Student: How does a nanobody grip a helical surface where greasy side chains lie among acids and bases? The target is an ALF repeat-containing protein from Actinomycetes.

Target sequence: ILADPKSGKAVIREANRALDGTMDDQRAFLETGYRLAQAEDDRVAIARILADPKSGKAVIREANRALDGTMDDQRAFLETGYRLAQGEDDRVAAFRILADPNSSPALRAAASAALDGTLEELRYFIAVGQYQIH

Starting nanobody: QVQLQESGGGSVQAGGSLTLSCAASGYTLSTLIFGWFRQAPGKENEGVAAIELPGGTTTYADSVKGRFTISRDNAKDTVYLRMNSLKPEDTAIYYCASVEYSPNLEVSKLYWGQGTQVTVSS

Here is the predicted structure of the unmutated complex.
Amino acid sequence: ILADPKSGKAVIREANRALDGTMDDQRAFLETGYRLAQAEDDRVAIARILADPKSGKAVIREANRALDGTMDDQRAFLETGYRLAQGEDDRVAAFRILADPNSSPALRAAASAALDGTLEELRYFIAVGQYQIH
Amino acid sequence: QVQLQESGGGSVQAGGSLTLSCAASGYTLSTLIFGWFRQAPGKENEGVAAIELPGGTTTYADSVKGRFTISRDNAKDTVYLRMNSLKPEDTAIYYCASVEYSPNLEVSKLYWGQGTQVTVSS
């Protein structure tokens, strides 16, 4: 757990407390404490996504649904649902660029290519590529 | 898989009206956006209007604001472009387009219709 670079502050705090404690403290961490600490970290991560002004409508919708759900729902959002929701928002954004009459022919071609490709290619176009094309 | 079919084009005198339709088939919609585009003789293809299916948000090119209205039929996979106060500059082939959610969720697909001609005479 401590060797996992993805561990959040609450998980690290509770793991260190267990390591400094008795065998009963370590057993309690393994049985329940890790899950509760991870849930705390997950809710903080989701709240940060909601606070990000760049988060689009689908991301906001799915983040709120996860917060209204269980710890497992929140974990699933962070593992997969966020990326898919961001992809939904990116499709709309790229299509708006394609539909904008002020977009150059080069920008429109790039938007068309991004819309007909992988989520990773689409993410790059929205986050970076569109600003590099005249 | 997805097919888009435009209809409603034709010839009209300046100041007249037309309504275009775009019927979608062969897919399930949940998060799609539809758009109308046009290509005039000797010009680049340009966006005209778009509608987001969740929530119904619409956008328009400045050249058509106040004259054109995009809408959708809630009971059908059909979007419309109502064109009022038509001008000779509106003469073009009009295309509908949509982006759809790929079944594998890791790819995106852009779909175009075949186009319908709109001619506005002086």
């Amino acid at each position: 757990i401590l060797a996992d670079p993805k561990s959040g502050k609450a998980v690290i705090r509770e793991a260190n407390r267990a390591l400094d404690g008795t065998m009963d403290d370590q057993r309690a961490f393994l049985e329940t404490g890790y899950r509760l600490a991870q849930a705390e970290d997950d809710r903080v991560a989701i709240a940060r996504i909601l606070a990000d002004p760049k988060s689009g409508k689908a991301v906001i919708r799915e983040a709120n649904r996860a917060l209204d759900g269980t710890m497992d729902d929140q974990r699933a959002f962070l593992e997969t649902g966020y990326r898919l929701a961001q992809g939904e928002d990116d499709r709309v954004a790229a299509f708006r660029i394609l539909a904008d009459p002020n977009s150059s022919p080069a920008l429109r071609a790039a938007a068309s290519a991004a819309l007909d490709g992988t989520l990773e290619e689409l993410r790059y176009f929205i986050a970076v590529g569109q600003y590099q094309i005249h | 898989q997805v097919q888009l079919q435009e209809s409603g084009g034709g010839s009209v005198q300046a100041g007249g009206s037309l309504t275009l339709s775009c019927a979608a088939s062969g897919y399930t919609l949940s998060t799609l956006i539809f758009g109308w585009f046009r290509q005039a003789p000797g010009k680049e293809n340009e966006g005209v209007a778009a509608i987001e299916l969740p929530g119904g948000t619409t956008t328009y090119a400045d050249s058509v604001k106040g004259r054109f209205t995009i809408s959708r039929d809630n009971a059908k996979d059909t979007v419309y472009l109502r064109m009022n106060s038509l001008k000779p500059e509106d003469t073009a082939i009009y295309y509908c387009a949509s982006v759809e959610y790929s079944p594998n969720l890791e790819v995106s697909k852009l779909y175009w219709g075949q186009g319908t001609q709109v001619t506005v005479s002086s």

Tutor: It has to cover the nonpolar groups while accommodating the charges. Initially, binder I33, F37, V99 and L110 surround target F95, while CDR3 runs along target L115 to L119. Numbering is sequential along each chain, not an antibody scheme. All structures and shifts in binding here are computed, not measured.

Student: What does E52R+V107R do to the nanobody?

Tutor: E52 in CDR2 pairs with target K57 and R96; V107 in CDR3 rests on target G117 and T118. The variant ranks far higher and becomes the running best. R52 loses those salt bridges but still touches target V92, R107 keeps valine's contacts, and framework G47 gains a backbone hydrogen bond to target A99. These contacts don't readily explain the gain.

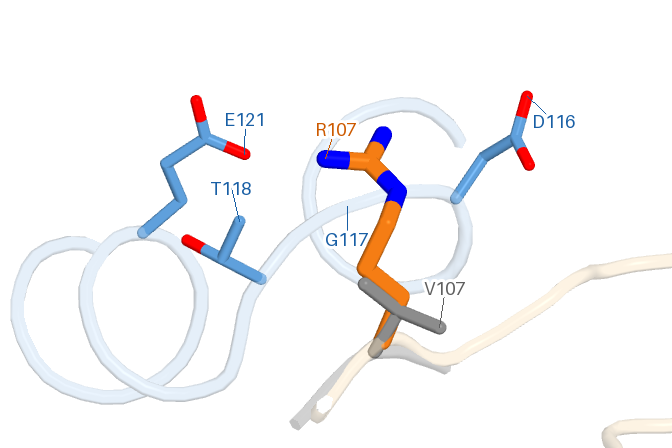
V107R beside target D116, G117 and T118, with the old side chain gray, the new orange and target residues blue. Throughout, dashed lines are the polar contacts of just the one model drawn; the description keeps to bonds found in a majority of the models.

Student: And G35M+R107Q+K109N?

Tutor: G35 in CDR1 grazes target F95, R107 lies on target G117 and T118, and K109 bonds to target L115's backbone and pairs with D116. Predicted binding is much weaker, with no reliable pose. Methionine may crowd the interface, or the lost positive charges may matter.

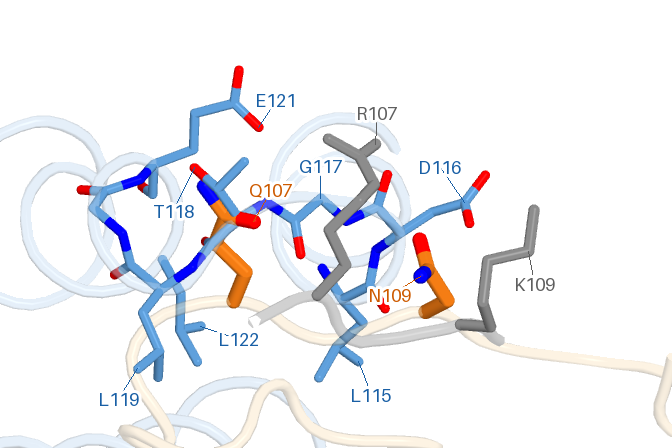
R107Q+K109N overlaid on the earlier pose, near target L115 to T118.

Student: What about I33F+S108K+L110R?

Tutor: I33 touches target F95, S108 bonds backbone to backbone with target G117, and L110 nestles against target L98, S112 and L115. This ranks far lower, and its placement is uncertain. Plausibly, long charged side chains fit poorly on this largely nonpolar patch.

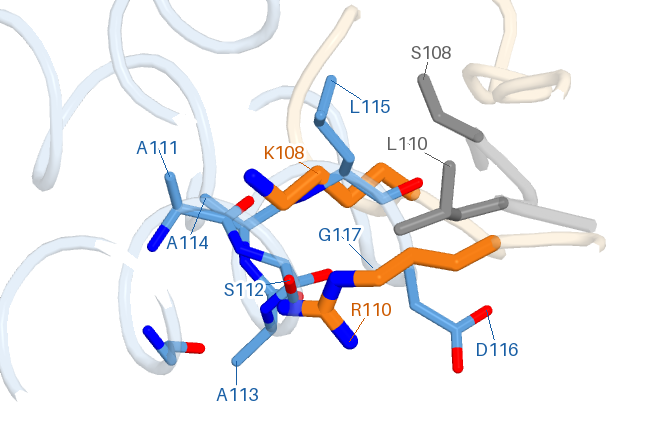
L110R+S108K overlaid on the earlier pose, near target S112, L115 and D116.

Student: How does R107L+K109N+L110D fare?

Tutor: These residues line the target from S112 to T118, with L110 also reaching L98. Predicted affinity decreases sharply, and no dependable pose emerges. Burying aspartate against leucines is probably costly, and K109's charge partnership with target D116 is no longer possible.

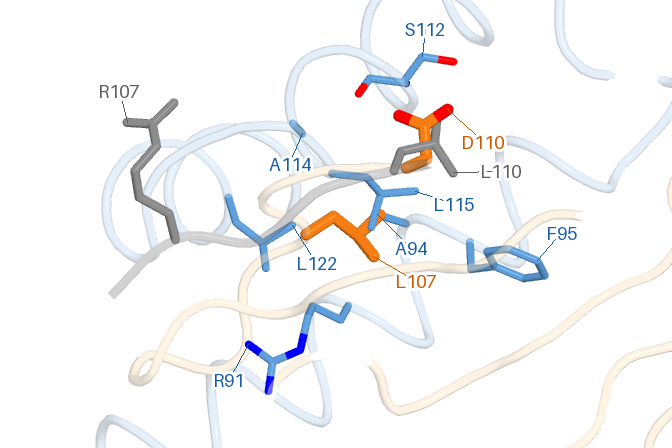
R107L+L110D overlaid on the earlier pose, near target F95, S112 and L115.

Student: And R107Y+S108R?

Tutor: Both old residues contact target G117, S108 through its backbone. The variant ranks far lower, without a trustworthy pose. Such close backbone pairing may leave little room for arginine at 108.

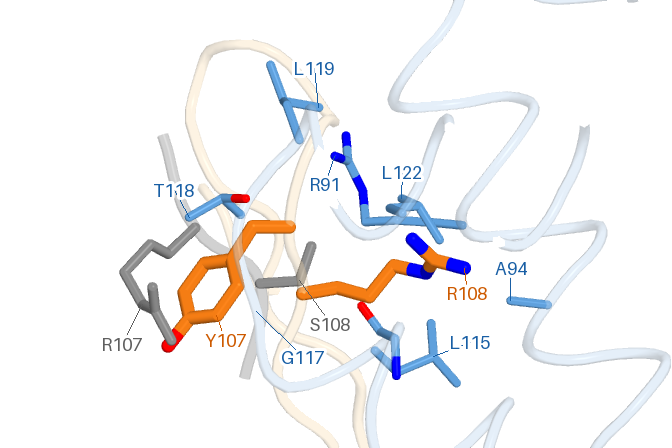
S108R+R107Y overlaid on the earlier pose, near target R91, L115 and G117.

Student: What happens with Y101R+E106L+R107F?

Tutor: In CDR3, Y101 touches target L119, E106 pairs with target R83 and bonds to L119's backbone, and R107 covers target T118. Predicted binding is far weaker, the pose unresolved. Leucine cannot form the salt bridge, and arginine at 101 may be repelled by target R91.

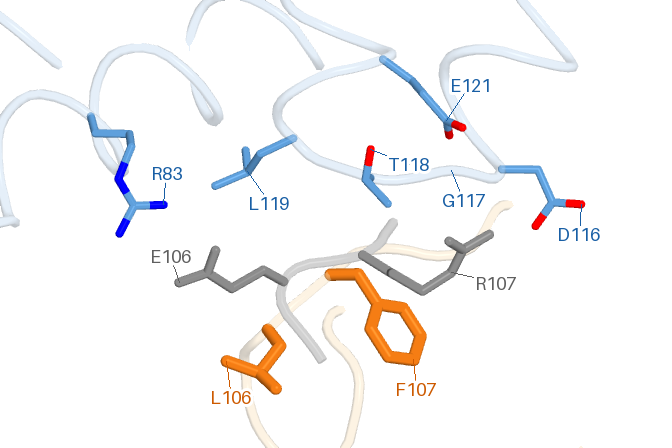
E106L+R107F overlaid on the earlier pose, near target R83, T118 and L119.

Student: And I33K+E106I+S108A?

Tutor: The originals meet target F95, R83 and G117, respectively. The modelled interface deteriorates greatly, with no convincing arrangement. Putting a charge on the aromatic patch, removing the acid and losing serine's hydroxyl could each contribute.

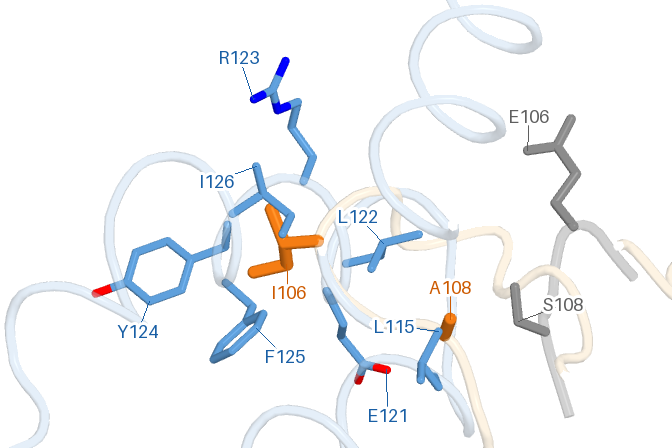
E106I+S108A overlaid on the earlier pose, with target L115, E121 and L122.

Student: What about G55D+T57D+Y101F?

Tutor: G55 and T57 in CDR2 have no steady partners; Y101 leans on target L119. Predicted affinity increases, making this the running best. Both aspartates pair with target K57, D57 also reaches target R96, and F101 touches target R91 and L119. The acids plausibly satisfy the bases that E52 once served, though phenylalanine may share the credit.

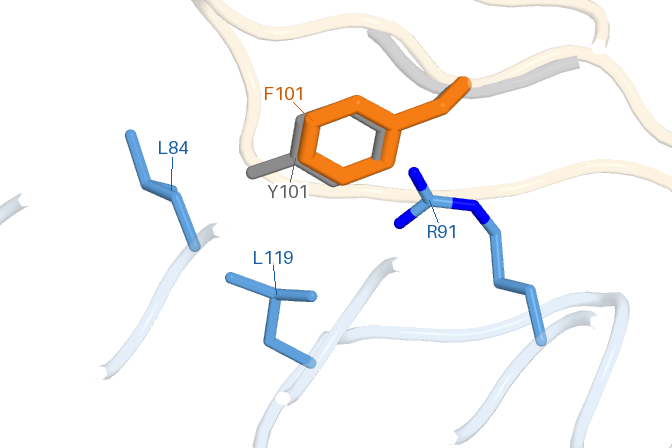
Y101F among target L84, R91 and L119.

Student: And R52W+V99F+F101Q?

Tutor: R52 now pairs with target E88, V99 touches target F95 and L115, and F101 covers target R91 and L119. This ranks far lower and yields no reliable pose. The new rings may be too bulky, while a salt bridge and aromatic packing are sacrificed.

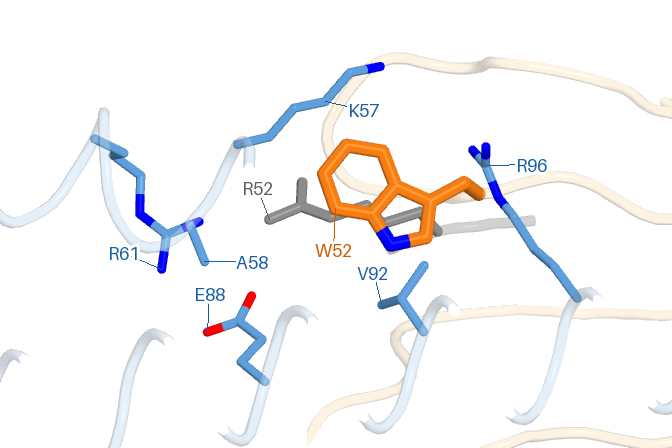
R52W overlaid on the earlier pose, near target K57, E88 and V92.

Student: How about L32V+I33T+L110H?

Tutor: L32 touches target E88 and V92, I33 target V92 and F95, and L110 target F95, L98, S112 and L115. Predicted binding is weaker. V32 loses steady contact, T33 lets go of target V92, and H110 gives up target F95 and L98 while gaining a hydrogen bond to D116. That bond apparently cannot repay the lost packing.

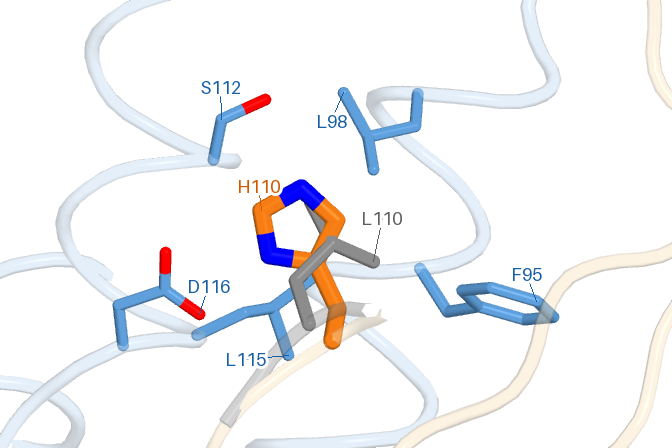
L110H beside target F95, L98, L115 and D116.

Student: And L32T+F34Y+P54S?

Tutor: L32 lies against target E88 and V92, F34 skims target F95, and P54 has no steady partner. The modelled interface improves, and all three mutations join the running best. T32 hydrogen-bonds to target R91, and S54 to target R61 and E88; Y34 remains marginal. R52 gains a salt bridge to target D89, while D55 loses its own. Small hydroxyl groups seem to suit this charged rim.

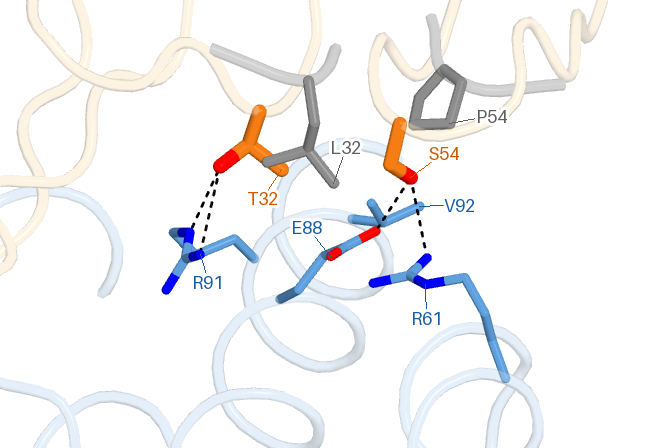
L32T+P54S with target R61, E88, R91 and V92.

Student: What does D57E+L110Y do?

Tutor: D57 bridges target K57 and R96, while L110 covers the patch around target L115. Predicted affinity decreases steeply. E57 keeps only target K57, and Y110 loses target S112 and the backbone bond to D116. T32's hydrogen bond also disappears, suggesting that the larger residues disturb the wider fit.

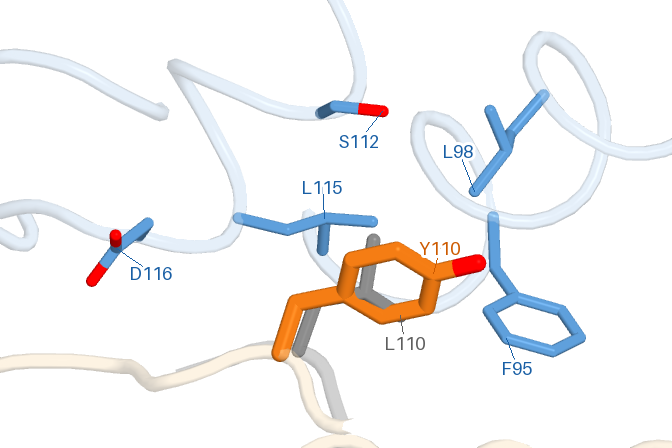
L110Y near target F95, L98, S112 and L115.

Student: And S102N+P103I?

Tutor: Neither CDR3 residue steadily touches the target. The ranking is essentially unchanged, so the running best stays. I103 merely brushes target L84 and N102 finds no partner, so these positions probably contribute little.

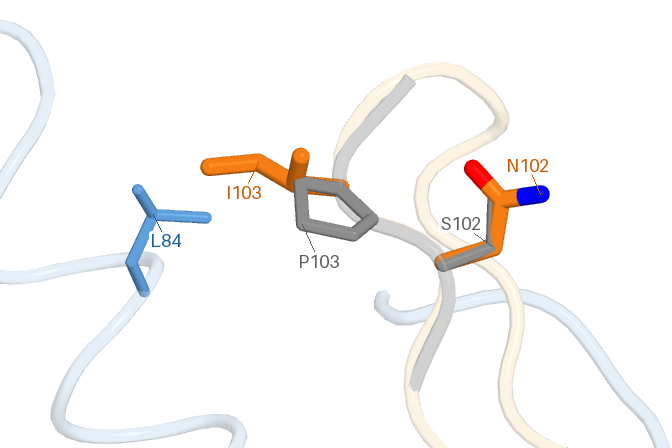
P103I+S102N near target L84.

Student: What about I33T+Y34Q?

Tutor: I33 spans target V92 and F95, which Y34 only grazes. The variant ranks lower. T33 again loses target V92, and Q34 stays peripheral. Position 33 seems to need nonpolar character, though Y34Q could also matter.

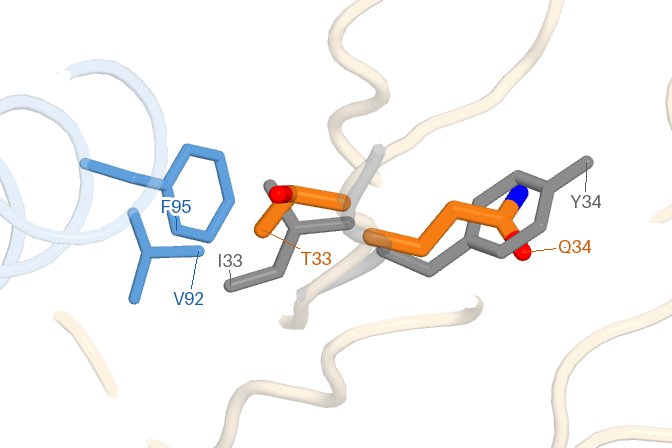
I33T+Y34Q beside target V92 and F95.

Student: And F101L+S108K?

Tutor: F101 rests on target R91 and L119; S108 touches target R91 and bonds to the backbones of L115 and G117. Predicted binding is much weaker. The pose shifts: L101 leaves target L119 for E88, R91 and V92, and K108 swaps serine's bonds for a salt bridge with target D116. That pairing probably cannot replace the close fit along the target's loop.

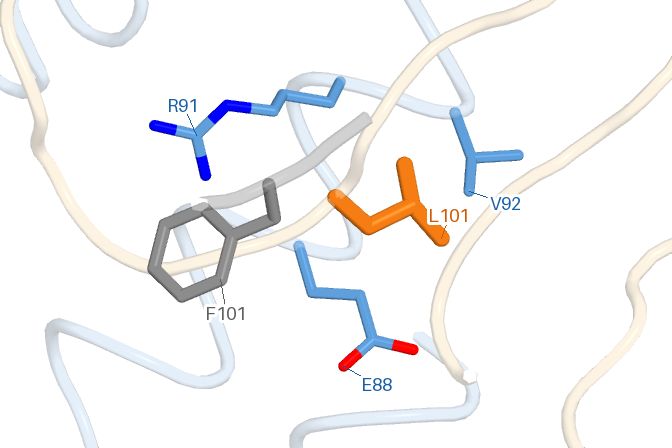
F101L with target E88, R91 and V92, the old binder overlaid on the new pose.

Student: How does L29G+T32I+L53V compare?

Tutor: Only T32 has a steady partner, hydrogen-bonding to target R91. The modelled interface deteriorates. I32 touches that arginine but lacks a hydroxyl to bond with it, and L110 loses target L98. The missing bond is a likely cause, although G29 and V53, still without contacts, might alter their loops.

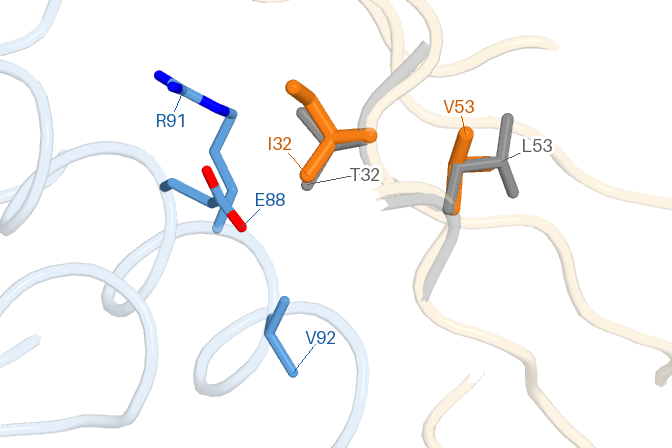
T32I+L53V near target E88, R91 and V92.

Student: And I33V+A50I+D57T?

Tutor: I33 and A50 touch target F95, and D57 pairs with target K57 and R96. Predicted affinity holds about level, and nothing is carried forward. V33 retains target V92 and F95, I50 adds packing on target R96, and T57 hydrogen-bonds to target K57. Extra packing may offset the lost salt bridges.

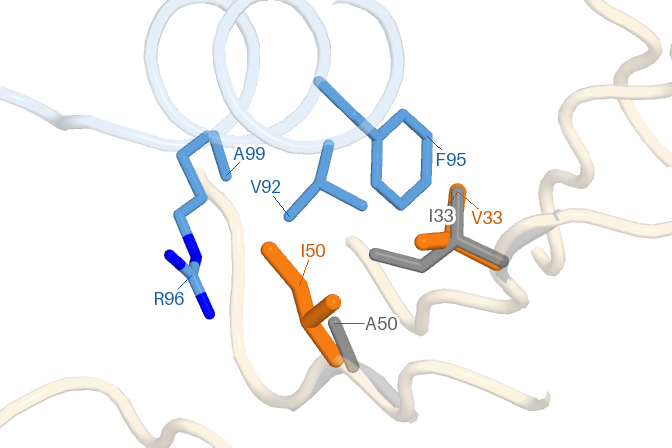
I33V+A50I beside target V92, F95 and R96.

Student: What about T32K+I33F+R52E?

Tutor: T32 bonds to target R91, I33 covers target V92 and F95, and R52 pairs with target E88 and D89. This ranks far lower. K32 finds no steady partner, F33 additionally touches target R91, and E52 returns to target K57 and R96, while S54 loses its hydrogen bonds. With D57 already serving those bases, another acid may be worth less than an arginine facing the target's acids.

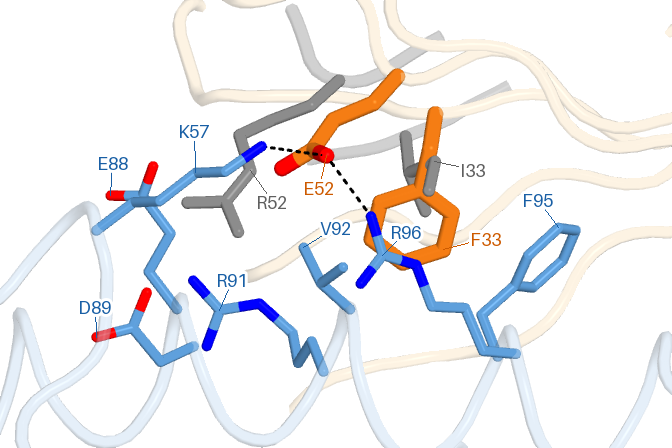
R52E+I33F among target K57, E88, D89, F95 and R96.

Student: Which design is best overall?

Tutor: The one carrying L32T+F34Y+E52R+P54S+G55D+T57D+Y101F+V107R. It ranks far higher than the start, with a confidently predicted interface.

Final sequence: QVQLQESGGGSVQAGGSLTLSCAASGYTLSTTIYGWFRQAPGKENEGVAAIRLSDGDTTYADSVKGRFTISRDNAKDTVYLRMNSLKPEDTAIYYCASVEFSPNLERSKLYWGQGTQVTVSS

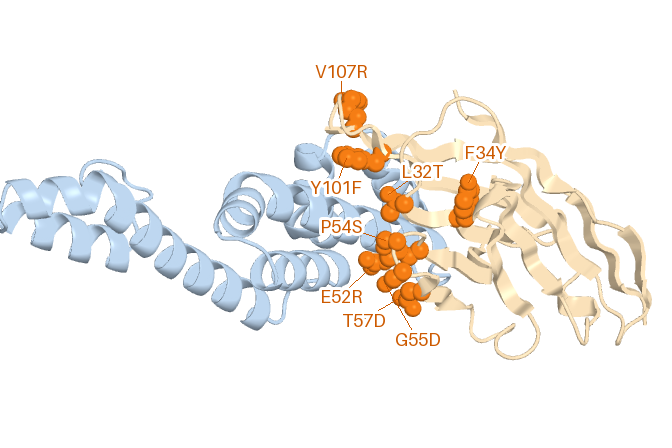
The whole final complex, target pale blue and binder pale orange, with side chains differing from the start as orange spheres.

Student: So what does this target want?

Tutor: Every variant combines mutations, so individual roles are inferred. The predictions favor a nonpolar center over target F95, L98 and L115: isoleucine or valine at binder 33, with F37, V99 and L110. Along CDR3, they favor F101 against target R91 and L119, E106 facing target R83, and R107, a small S108 and K109 following the target's loop.

Around the rim, they favor matched polar groups: R52 for target E88 and D89, T32 for target R91, S54 for target R61 and E88, and D57 for target K57 and R96, though threonine is tolerated there alongside other mutations. They disfavor polar or aromatic replacements at 33 and 110, long basic residues at 108, and trading the close central fit for an extra salt bridge.